# Fitting a nanobody to the helical face of a DUF5615 protein

This site posed a problem of mixed chemistry. Its helices presented small and greasy side chains right beside arginine, lysines and glutamates, so a binder had to cover nonpolar surface without burying a charge that lacked a partner.

The target was a DUF5615 domain-containing protein from candidate division MSBL1, possibly one domain of it: MGKVKILADENVRREVVAILKNLEVNIEHVSEAGRRGLSDKKQLEYANKKGRAVLTHDADFTQISEKTENKGVIYVTKPVSAKREAKEVLDVVDSYEPKEIENLIIFVPQS

The starting binder was a 112-residue nanobody: EVQLVESGGGLVQAGGSLRLSCVASGISLKGRILAWYRQPPGNERDWVATIGDLYPTYADSVKGRFTVSRDNAKNTLYLQMNSLEPEDTATYYCWDFQSDIWGQGTLVTVSS

Every structure and binding effect here came from computation, and none was measured. Numbering runs sequentially along each chain, with no antibody scheme. All substitutions were in the binder.

## Round 1: Arg32Pro/Tyr55Gln/Asp100Glu

In CDR1, Arg32 had no steady target contact; in CDR2, Tyr55 grazed the target's Asn22; and in CDR3, Asp100 formed a salt bridge with the target's Lys83. The variant came out as likely far looser than the starting design.

No reliable pose emerged. Glutamate preserved the charge but lengthened the reach, and proline could have distorted CDR1, so the cause stayed unresolved.

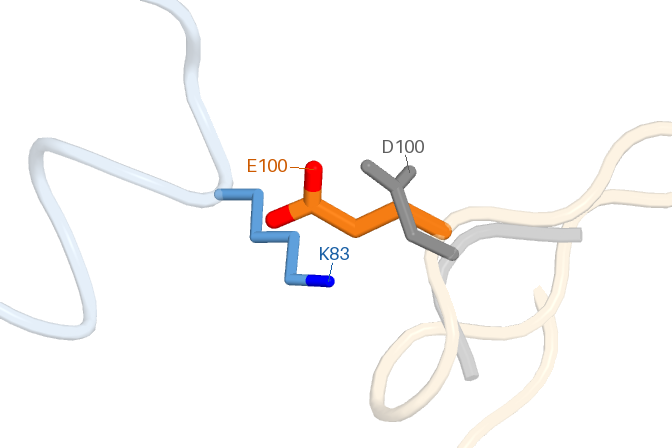
Asp100Glu beside target Lys83, overlaid on the earlier pose, with the old side chain gray, the new one orange and target residues blue. In every panel, a dashed line is a polar contact in that particular model; only those that persist from model to model count as bonds in the text.

## Round 2: Asp100Leu

The binder was altered only at Asp100, which packed against target Lys83 as well as pairing with its charge. Its predicted grip loosened greatly.

The complex could not be modelled with confidence. Leucine has a similar branched shape but no charge, suggesting that packing alone was insufficient here.

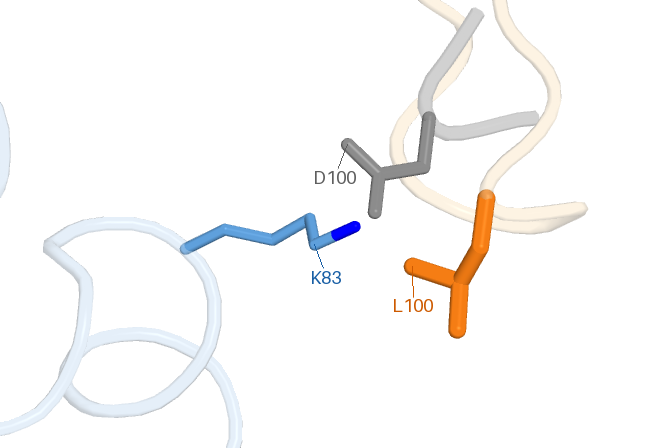
Asp100Leu beside target Lys83.

## Round 3: Gly52Ala/Thr57Ser/Phe97Pro

In CDR2, Gly52 hydrogen-bonded through its backbone to target Asn22, and Thr57 rested on target Ala18. Phe97 in CDR3 lay against the target's Ile19, Leu23, Lys83 and Lys87, with a backbone hydrogen bond to Lys83. In silico, these substitutions lowered affinity sharply.

The binder's placement became uncertain. Proline removed both an aromatic ring and a backbone NH, a plausible cause, though the other changes may have contributed.

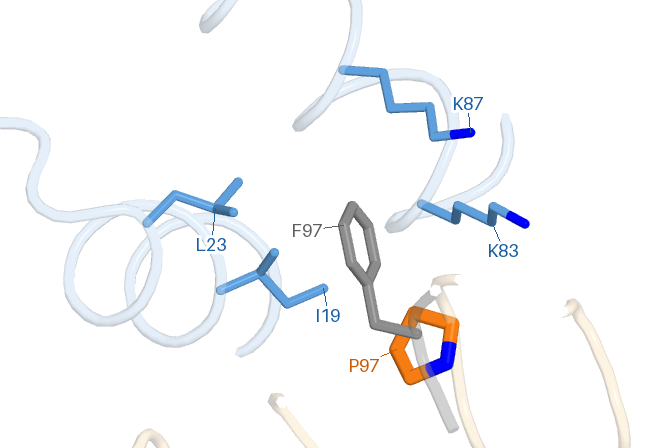
Phe97Pro, overlaid on the earlier pose, with target Ile19, Leu23, Lys83 and Lys87.

## Round 4: Asp100Tyr

Tyrosine replaced the aspartate paired with target Lys83. Were this adopted, the prediction was that the target would be held much more weakly.

There was no dependable pose to inspect. As with leucine, losing the negative charge was a likely reason, and the ring evidently did not compensate.

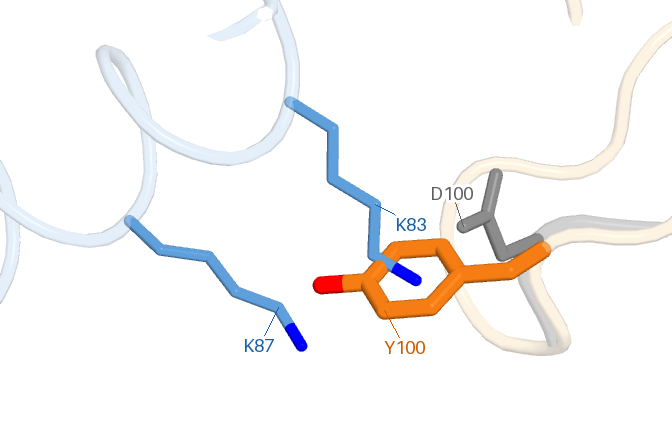
Asp100Tyr, overlaid on the earlier pose, near target Lys83 and Lys87.

## Round 5: Thr57Asp

Thr57 had simply packed against target Ala18. With aspartate there, the binder was computed to be tighter, and it became the running best.

Asp57 kept that contact and formed a salt bridge with target Arg14, which probably outweighed its closeness to the like-charged target Glu32. Nearby, the binder's Leu54 gained packing on target Glu24, and Tyr55 gained a backbone hydrogen bond to Asn22, so a resettled CDR2 may also have helped.

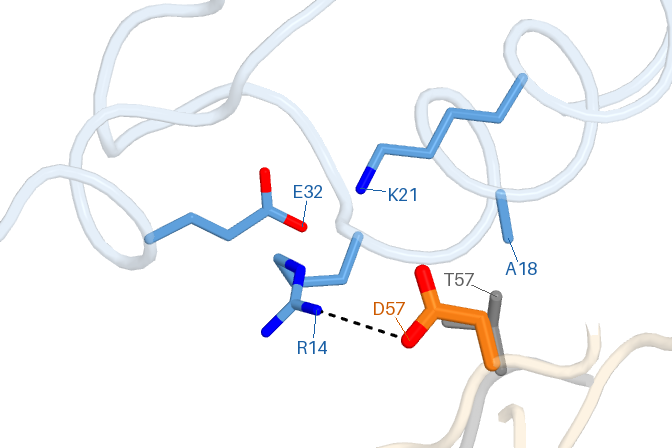
Thr57Asp among target Arg14, Ala18, Lys21 and Glu32.

## Round 6: Phe97Trp

This substitution enlarged the ring lying on the target's Ile19, Leu23, Lys83 and Lys87. The modelled grip was thereby loosened.

Trp97 kept those neighbors and reached target Ala86, but the backbone hydrogen bond to Lys83 disappeared. The larger ring may have pushed the loop out of position.

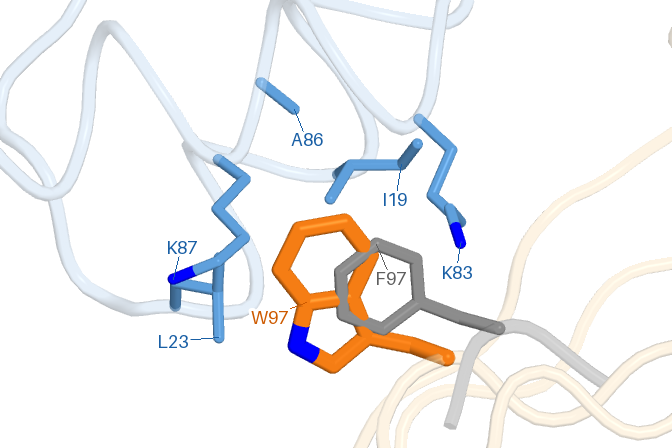
Phe97Trp with target Ile19, Leu23, Lys83, Ala86 and Lys87.

## Round 7: Asp57Phe/Tyr58Asp/Phe97Tyr

Asp57 paired with target Arg14, neighboring Tyr58 only brushed that arginine, and Phe97 covered the patch around target Ile19 and Leu23. In silico, the combination left affinity about the same, and the running best stood.

Phe57 traded the salt bridge for packing on target Ala18 and Lys21, while Tyr55 lost its Lys21 contact. Asp58 touched nothing steadily. Tyr97 held the backbone bond to Lys83 but let go of Lys87. Gains and losses may have cancelled, and the Asp57 salt bridge appeared dispensable in this combination.

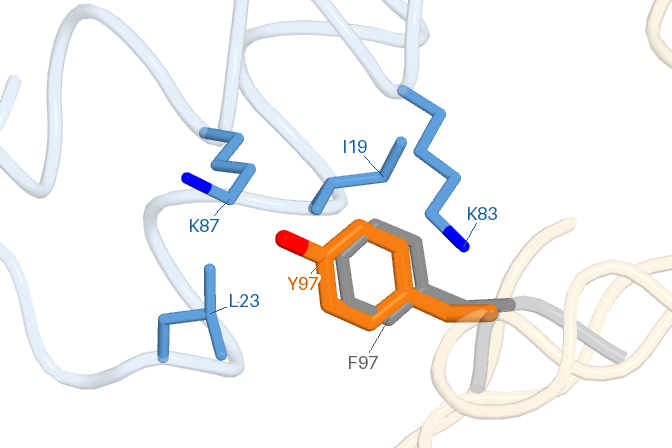
Phe97Tyr with target Ile19, Leu23, Lys83 and Lys87.

## Round 8: Thr50Met/Ile51Gly/Gly52Leu

Along CDR2, Thr50 sat on target Ala18, Ile51 skimmed Asn22, and Gly52 made its backbone bond to Asn22. With all three replaced, the target was expected to be held far more weakly.

Met50 still touched Ala18, but Gly51 and Leu52 made no lasting contact. The binder's Leu54, Asp57 and Trp95 also lost their packing on Glu24, Ala18 and Ile19, respectively. Such scattered losses suggested a shifted binder, though no single substitution could be blamed.

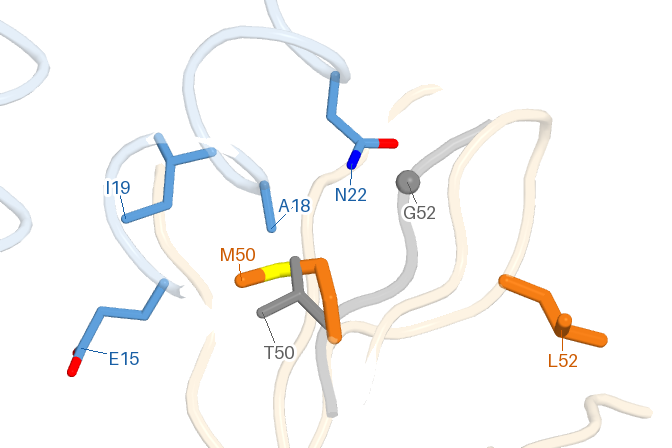
Thr50Met and Gly52Leu near target Glu15, Ala18, Ile19 and Asn22.

## Round 9: Tyr55His/Pro56Ile/Ser99Leu

Tyr55 packed on target Lys21 and Asn22, with a backbone bond to the latter. Pro56 had no steady contact, and Ser99 in CDR3 grazed target Lys83. The variant was predicted to bind more tightly and became the running best, carrying these substitutions forward alongside Thr57Asp.

His55 packed on Ala18 and Lys21 and kept the backbone bond, while Ile56 and Leu99 added no real contact. Leu54 gained packing and a backbone bond at Asn22 as Gly52 lost its bond there, and the binder's Trp47 and Asp57 came off Ala18. CDR2 may have found a better seat, but the credit belonged to the set.

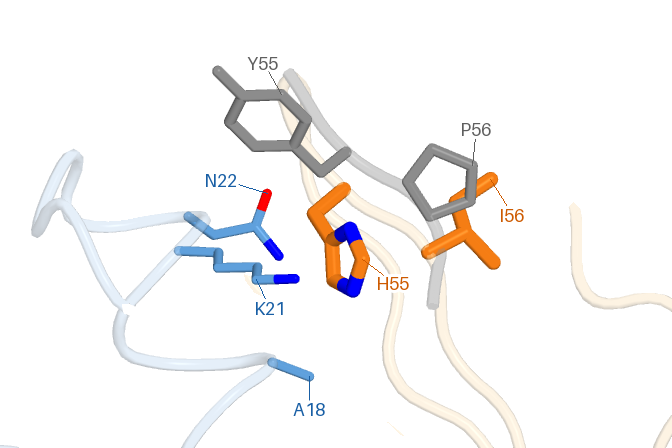
Tyr55His and Pro56Ile near target Ala18, Lys21 and Asn22.

## Round 10: Gly52Asn/Leu54Met/Asp57Arg

The binder was altered at Gly52, now only skimming target Asn22; at Leu54, which lay on Asn22 and Glu24; and at Asp57, the partner of Arg14. Its computed grip weakened drastically.

No trustworthy pose resulted. Arginine facing target Arg14 would be expected to repel it, although crowding at position 52 was another possibility.

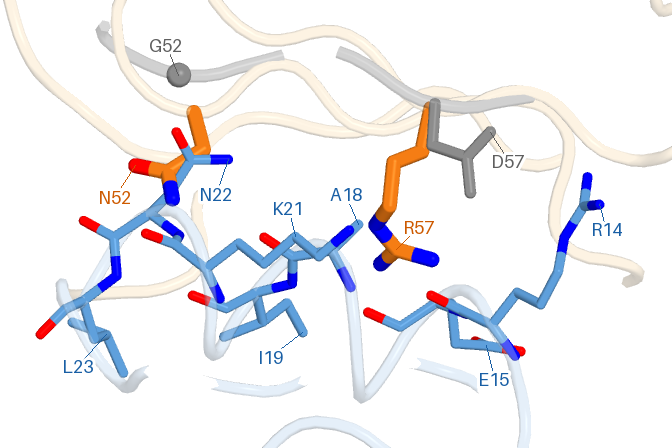
Asp57Arg and Gly52Asn, overlaid on the earlier pose, along the target stretch including Arg14, Ala18 and Asn22.

## Round 11: Thr50Lys

Thr50 rested against the small methyl group of target Ala18. In silico, lysine in its place reduced affinity severely.

The model gave no convincing complex. A long, charged side chain probably could not fit this close, nonpolar contact.

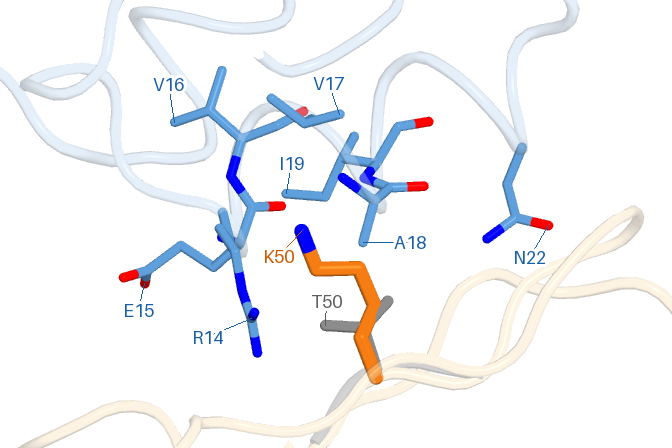
Thr50Lys, overlaid on the earlier pose, near target Arg14, Glu15, Ala18 and Ile19.

## Round 12: Asp53Trp/His55Tyr/Phe97Glu

Asp53 in CDR2 lightly touched target Asn22, His55 lay on Ala18 and Lys21, and Phe97 covered Ile19, Leu23 and the neighboring lysines. Had these been adopted, the predicted hold would have been far weaker.

Trp53 gained a backbone bond to Asn22, and Tyr55 matched the histidine's contacts. Glu97 kept the backbone bond to Lys83 and added a salt bridge, but lost the ring's packing. Uncovering that nonpolar patch seemed the likeliest cost, though it was not tested alone.

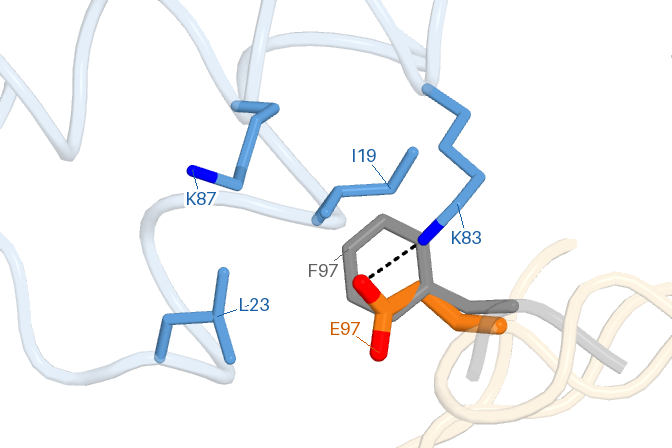
Phe97Glu with target Ile19, Leu23, Lys83 and Lys87.

## Round 13: Thr50Pro

Proline replaced the threonine that sat on target Ala18. The binder was rated as likely much looser than the running best.

Pro50 still packed on Ala18, so the contacts did not explain the drop. Proline may have strained the strand leading into the CDR2 loop.

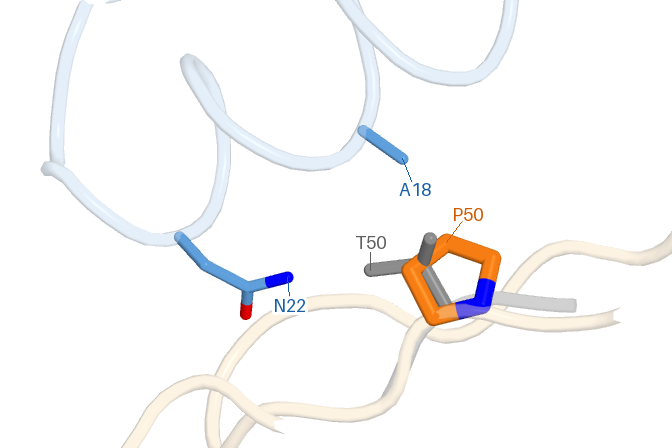
Thr50Pro near target Ala18 and Asn22.

## Round 14: Thr50Arg

The binder was again altered at its Thr50 contact with target Ala18, this time with arginine. The predicted grip slackened greatly.

As with lysine, no credible pose was found. Bulk and positive charge probably both suited this spot poorly.

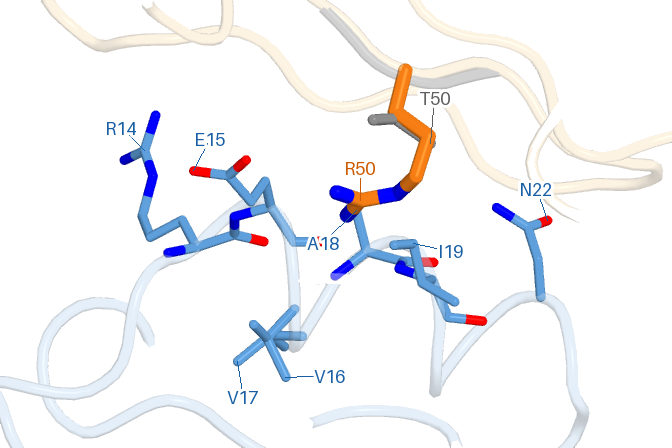
Thr50Arg, overlaid on the earlier pose, near target Arg14, Glu15, Ala18 and Ile19.

## Round 15: Phe97Arg

Arginine replaced the ring that touched target Ile19, Leu23, Lys83 and Lys87. In silico, affinity fell steeply.

The binding arrangement could not be pinned down. A positive charge beside the lysines, together with poorer cover for the nonpolar residues, was the likely explanation.

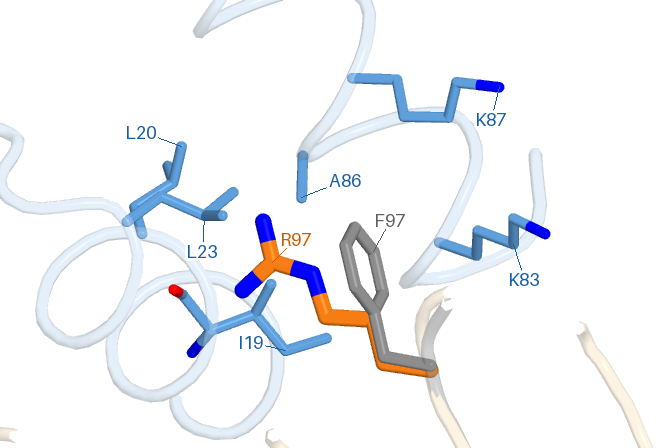
Phe97Arg, overlaid on the earlier pose, with target Ile19, Leu23, Lys83 and Lys87.

## Round 16: Phe97Tyr

This substitution added only a hydroxyl to the ring on the target's Ile19 and Leu23 patch. If it were adopted, the target was expected to be held about equally tightly, so the running best stayed.

Tyr97 lost contact with Lys87 but retained the other packing and the backbone bond to Lys83. Keeping the ring size probably preserved what mattered.

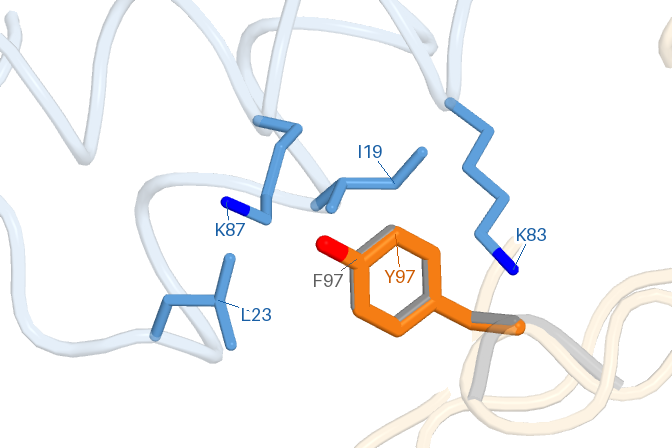
Phe97Tyr beside target Ile19, Leu23, Lys83 and Lys87.

## What the predictions favored

The overall best design came from round 9 and carried Tyr55His/Pro56Ile/Thr57Asp/Ser99Leu. It had a confidently modelled interface and was predicted to bind far better than the start.

Its sequence was: EVQLVESGGGLVQAGGSLRLSCVASGISLKGRILAWYRQPPGNERDWVATIGDLHIDYADSVKGRFTVSRDNAKNTLYLQMNSLEPEDTATYYCWDFQLDIWGQGTLVTVSS

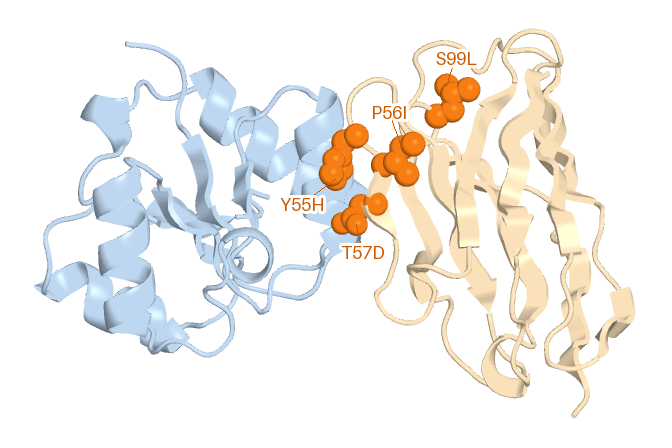
The final complex, with the target pale blue, the binder pale orange and side chains that differ from the start as orange spheres.

The predictions favored phenylalanine or tyrosine at binder position 97, covering target Ile19 and Leu23 with the backbone bond to Lys83 intact. The binder's Ile33 and Trp95 shared that patch, and framework Tyr37 and Trp47 met target Glu15, though none of these was varied.

At the positively charged edges, the models favored aspartate at position 57, joining framework Asp60 at target Arg14, and at position 100 beside Lys83, although the final model showed only packing there. Between them, compact Thr50 suited target Ala18, while Leu54 and His55 held Asn22 through their backbones.

The predictions argued against long cationic side chains or proline at 50, tryptophan or arginine at 97, and leucine or tyrosine at 100. Replacing Gly52, placing arginine at 57, or putting proline or glutamate at 97 also looked risky, but those changes were only seen in combination with others.